# Tuning a minibinder against riboflavin kinase

The target is riboflavin kinase from Candidatus Aenigmatarchaeota archaeon.

Target sequence: MRLKGRVVPGAMRGGMLIEKFYFRIKALLGFEPFKGTLNIKLEKPVEIEDFTTKTVDHILLDGRRMIEVYLAPAVLHVHAGGKMHDHESWAVRFAAPHQQKDLIEIIDKEKLEEKLNLKEGTELEITLFEQRKPEKGPPGMGLMRRIYGRESRLSI

Starting binder: PSEDELLEIFEKIKNLLGDKEKLKKMSSYELAKVAANKIKKEVSVPLTELEIALLAEDIADVIKLQN

All structures and binding effects described here come from computer predictions, not from experiments.

## 1. What does L to E at position 50 do?

The candidate is predicted to bind more weakly than the starting binder, our working design. L50, in the binder's fourth helix, rests against the target's R24, A27 and L28, and with glutamate no reliable binding arrangement emerges. Burying a charge beside alanine and leucine probably costs more than the nearby arginine repays.

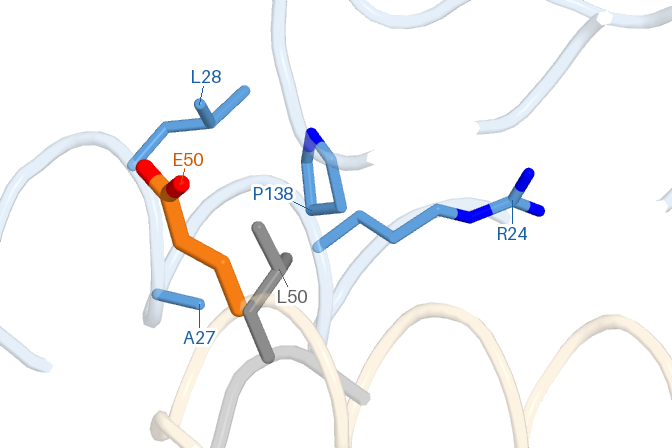
L to E at position 50, with the old side chain in gray, the new one in orange, and target residues R24, A27, L28 and P138 in blue. The close-ups each come from a single predicted structure, whose polar contacts are dashed; the discussion ignores those that don't recur across predictions.

## 2. How does A to M at position 53 fare?

The modelled interface deteriorates sharply. The binder's A53, also in the fourth helix, tucks its methyl group against the target's F23 and R24. Methionine leaves the binder's placement uncertain, perhaps because a long side chain crowds this close approach.

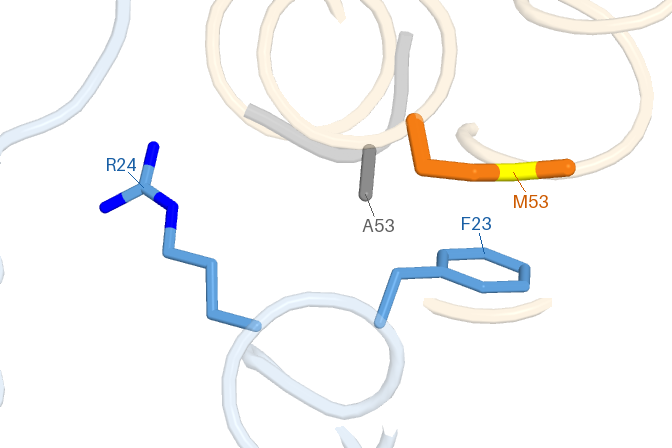
A to M at position 53, beside target residues F23 and R24.

## 3. What follows from E to W at position 57?

The predicted effect is strongly negative. From the fourth helix, the binder's E57 touches the target's F21, F23 and R24, hydrogen-bonds to the backbone of Y22, F23 and R24, and forms a salt bridge with R24. Tryptophan cannot accept those bonds or supply the charge, which may be why this candidate has no dependable fit.

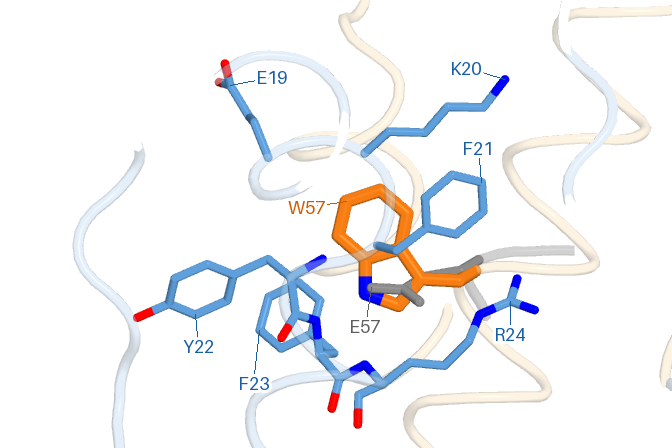
E to W at position 57, overlaid on the working design's pose, with target residues E19 through R24.

## 4. What happens with A to V at position 53?

This candidate is predicted to bind much more weakly. Alanine fits against the target's F23 and R24, whereas valine yields no trustworthy complex. Its branch next to the backbone is plausibly awkward in a tight space, and it also suits helices less well.

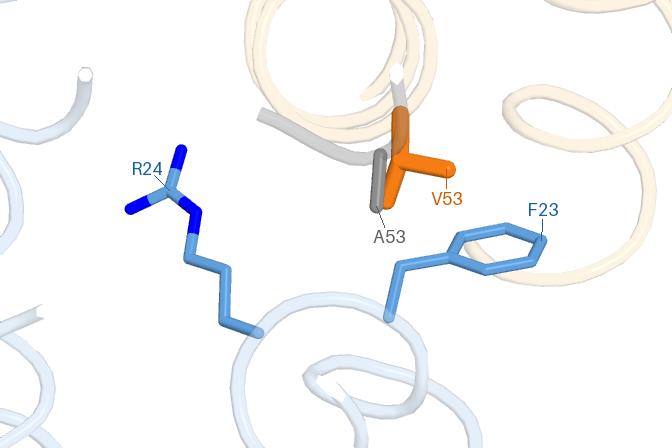
A to V at position 53, with the target's F23 and R24.

## 5. And A to G at position 53?

The replacement is predicted to be harmful, though less so than methionine or valine. Glycine removes the methyl group that meets the target's F23 and R24, and the docking becomes uncertain. Lost packing and a more flexible helix could both contribute.

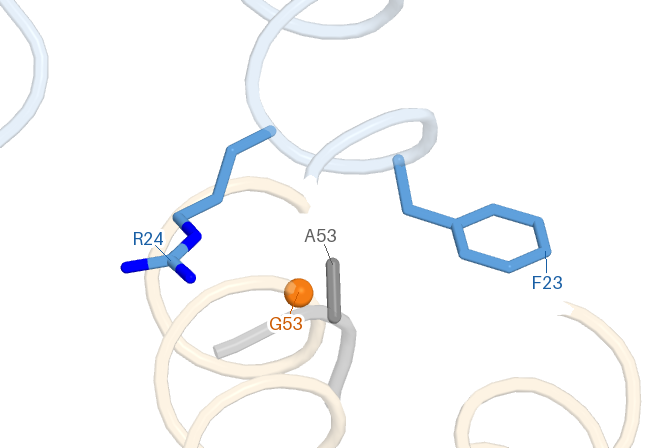
A to G at position 53, next to target residues F23 and R24.

## 6. What is the effect of D to E at position 4?

The modelled interface deteriorates. D4, in the binder's first helix, has no consistent contact with the target, and the glutamate version cannot be placed reliably. The charge is unchanged, and the contacts do not explain the loss.

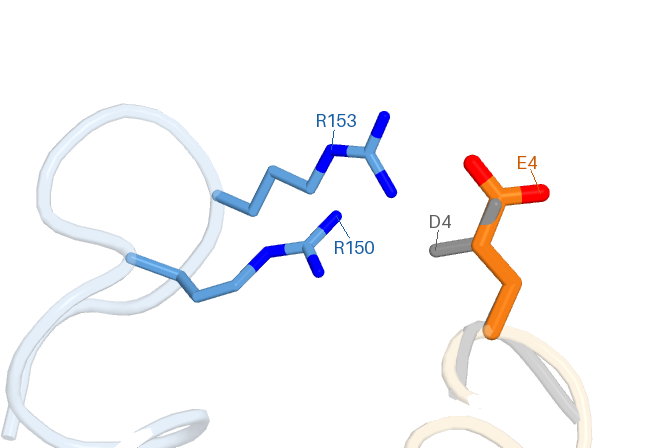
D to E at position 4, overlaid on the working design's pose, with target residues R150 and R153.

## 7. How does E to Q at position 57 turn out?

Binding is predicted to be far weaker. Glutamine keeps roughly the shape of glutamate, yet gives no convincing complex. This suggests that the charge matters, both for pairing with the target's R24 and for drawing in the backbone NH groups of its residues 22 to 24.

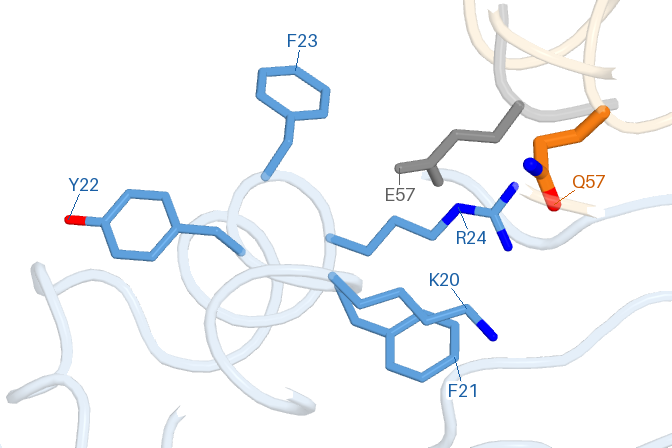
E to Q at position 57, among target residues K20 through R24.

## 8. What comes of A to Y at position 53?

The predicted effect is negative. A large ring replaces the methyl group beside the target's F23 and R24, and the binding geometry is left in doubt. Tyrosine costs less than the smaller methionine or valine, so size alone cannot explain the pattern here.

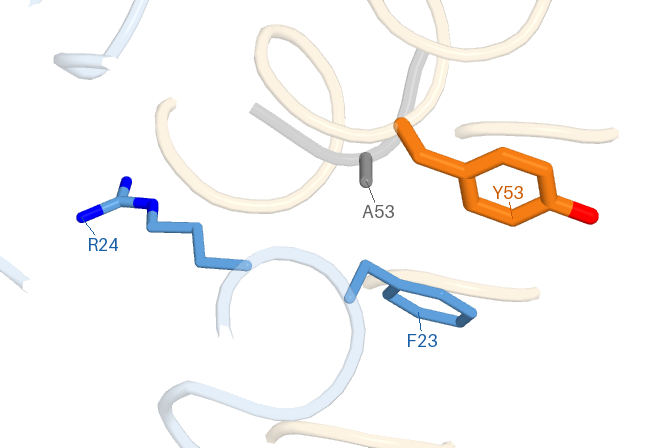
A to Y at position 53, shown with the target's F23 and R24.

## 9. What does E to I at position 49 change?

The candidate is predicted to bind more weakly. E49, in the binder's fourth helix, leans on the target's A27. Isoleucine might seem a natural partner for alanine, but it produces no well-defined complex. The position may prefer a polar or more helix-friendly residue.

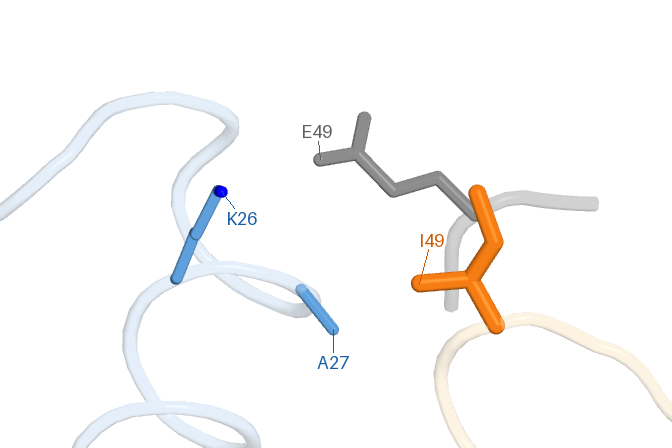
E to I at position 49, near target residues K26 and A27.

## 10. What about E to P at position 49?

This replacement is also predicted to be harmful. Glutamate's contact with the target's A27 gives way to an uncertain arrangement. Like isoleucine, proline removes a charge and restricts the backbone, so either factor could be responsible.

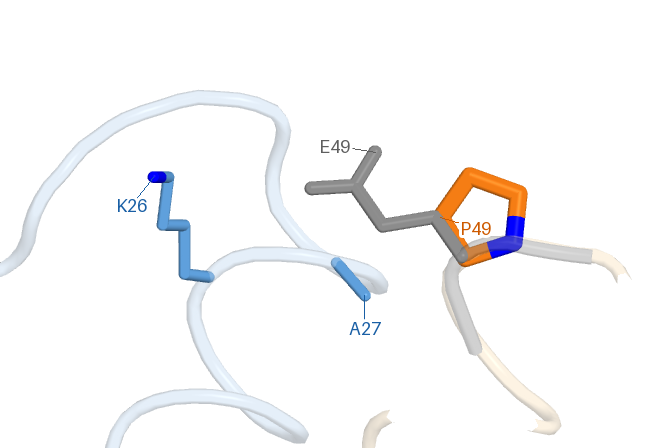
E to P at position 49, overlaid on the working design's pose, with target residues K26 and A27.

## 11. How does E to A at position 11 compare?

It is predicted to be harmless, but brings no gain and is not kept. E11, in the binder's first helix, touches the target's L154, while alanine makes no lasting contact. That interaction appears to contribute little.

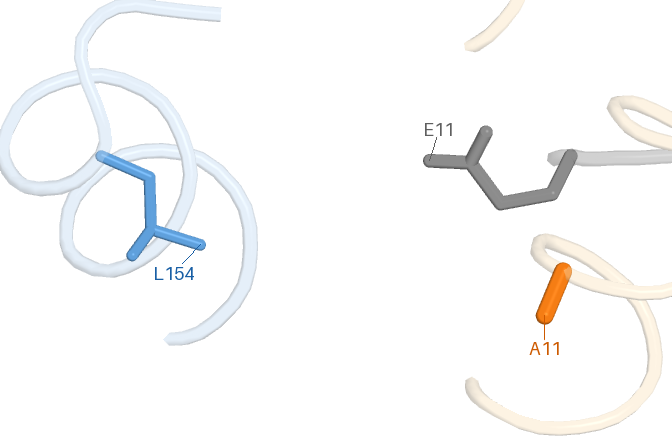
E to A at position 11, with target residue L154.

## 12. Where does L to V at position 7 lead?

Predicted binding is about the same, so leucine stays. The binder's L7 reaches from the first helix to the target's I147 and R150, and the shorter valine holds neither steadily. These contacts also seem dispensable in this design.

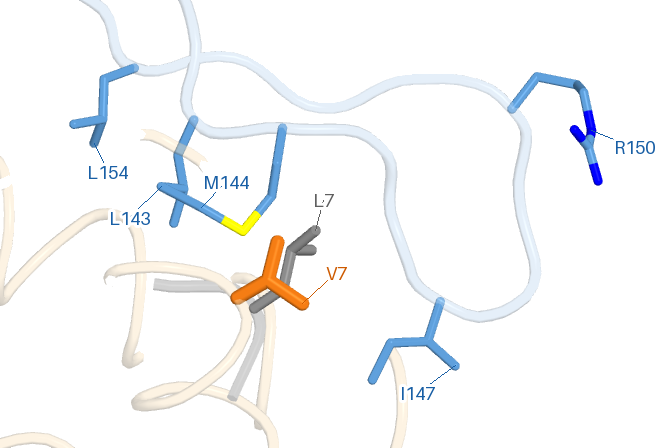
L to V at position 7, with target residues L143, M144, I147, R150 and L154.

## 13. What happens with E to I at position 57?

The modelled interface deteriorates severely. Isoleucine's side chain can neither hydrogen-bond to the target's backbone nor pair with its R24, and no credible placement is found. Aromatic, neutral polar and aliphatic replacements all carry large penalties here, pointing to a need for the carboxylate.

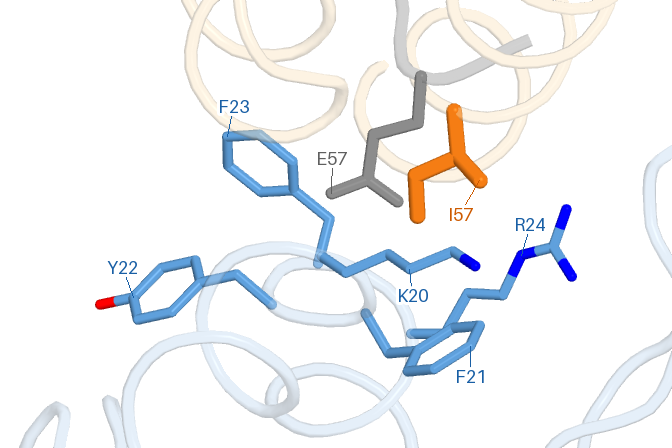
E to I at position 57, alongside target residues K20 through R24.

## 14. What does L to I at position 65 do?

The predicted effect is neutral, and the starting binder remains the working design. Near the end of the binder's fourth helix, L65 touches the target's G63, whereas isoleucine meets the target's Y148. One packing contact apparently substitutes for another.

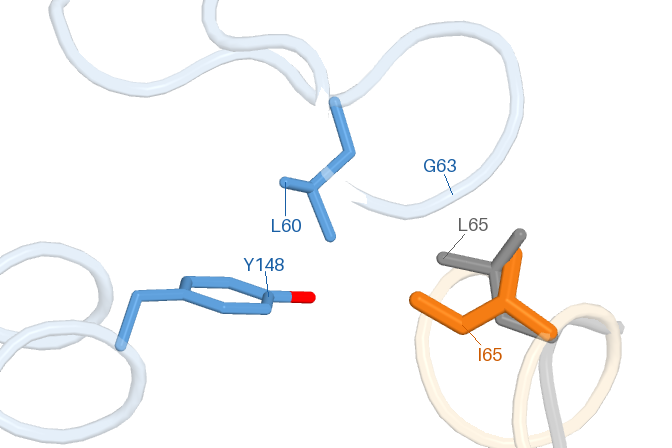
L to I at position 65, with target residues L60, G63 and Y148.

## 15. How does A to I at position 36 fare?

This candidate is predicted to bind much more tightly and becomes the working design. A36, in the binder's third helix, has no persistent target contact, but isoleucine reaches the target's F23.

The binder's Y29, A32, K33, A53 and E57 already gather around that phenylalanine. The larger hydrophobic side chain probably fills a gap in this enclosure, shielding more of the ring from water.

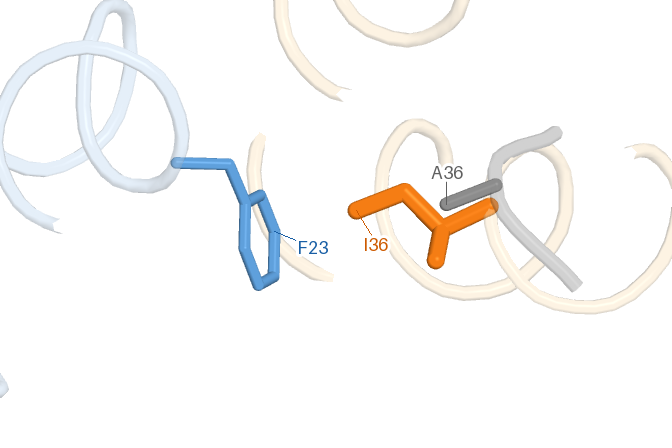
A to I at position 36, beside target residue F23.

## 16. What follows from D to L at position 58?

The modelled interface improves, and this replacement joins I36 in the working design. D58, in the binder's fourth helix, forms a salt bridge with the target's R24. Leucine gives that up and nestles against the target's L143, M144, I147 and Y148.

Covering this hydrophobic patch is probably worth more than the charge pair, especially as the binder's E57 still engages the same arginine. Elsewhere, the binder's E3 gains a contact with the target's L143 and a salt bridge to its R146, while the binder's D61 now meets the target's Y148.

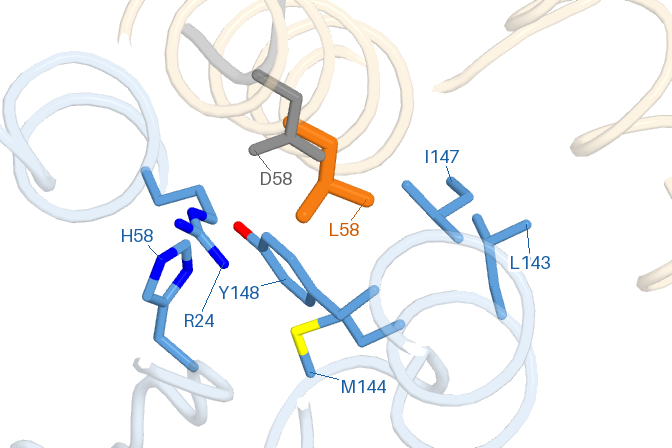
D to L at position 58, with target residues R24, H58, L143, M144, I147 and Y148.

## 17. What is the effect of E to I at position 3?

Predicted binding is essentially unchanged, so the working design keeps glutamate. E3, in the binder's first helix, lies against the target's G142 and L143, hydrogen-bonds to the L143 backbone and forms a salt bridge with R146. Isoleucine retains only the packing, suggesting that the polar interactions add little or are offset by nonpolar contact.

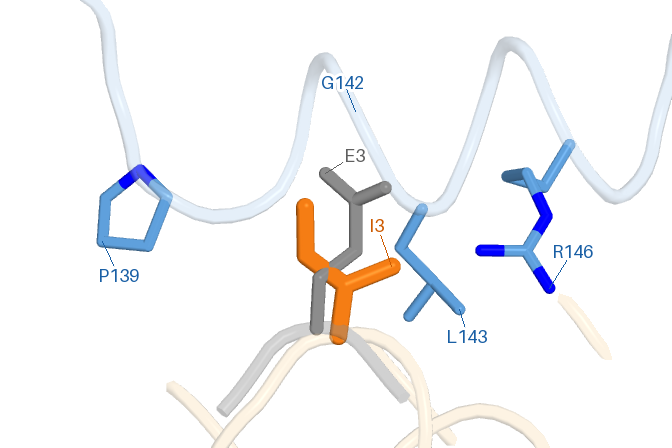
E to I at position 3, with target residues P139, G142, L143 and R146.

## What this target wants from a binder

The best design combines A to I at position 36 with D to L at position 58. It is predicted to bind much more tightly than the starting binder, and its interface is modelled with confidence.

Final sequence: PSEDELLEIFEKIKNLLGDKEKLKKMSSYELAKVAINKIKKEVSVPLTELEIALLAELIADVIKLQN

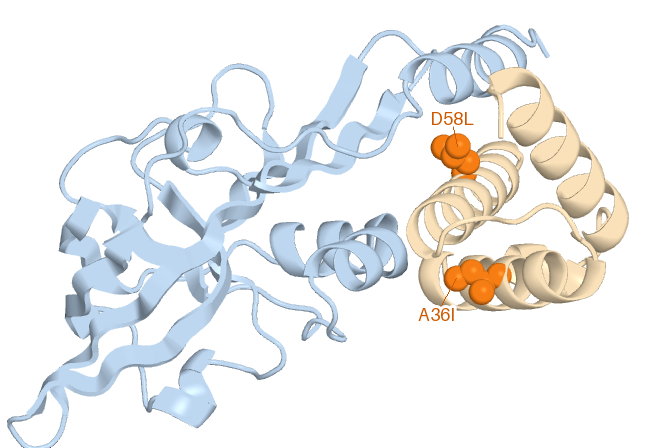
The final complex, with the target in pale blue, the binder in pale orange, and the changed binder side chains I36 and L58 as orange spheres.

The predictions favor a charged anchor with hydrophobic packing around it. The anchor is the binder's E57, which engages the target's R24 side chain and its backbone from Y22 to R24. Close by, binder position 53 does best with alanine, position 50 prefers leucine to glutamate, and position 49 prefers glutamate to isoleucine or proline.

Both predicted gains put aliphatic side chains on hydrophobic parts of the target: isoleucine at binder position 36 against the target's F23, and leucine at binder position 58 against the target's L143, M144, I147 and Y148. Binder positions 3, 7, 11 and 65 each tolerate the one replacement tried, while position 4 favors aspartate over glutamate for unclear reasons.

Above all, the predictions argue against removing the carboxylate at position 57 or changing the size of the side chain at position 53. They favor keeping that close fit intact and adding hydrophobic bulk where a nonpolar target surface is within reach.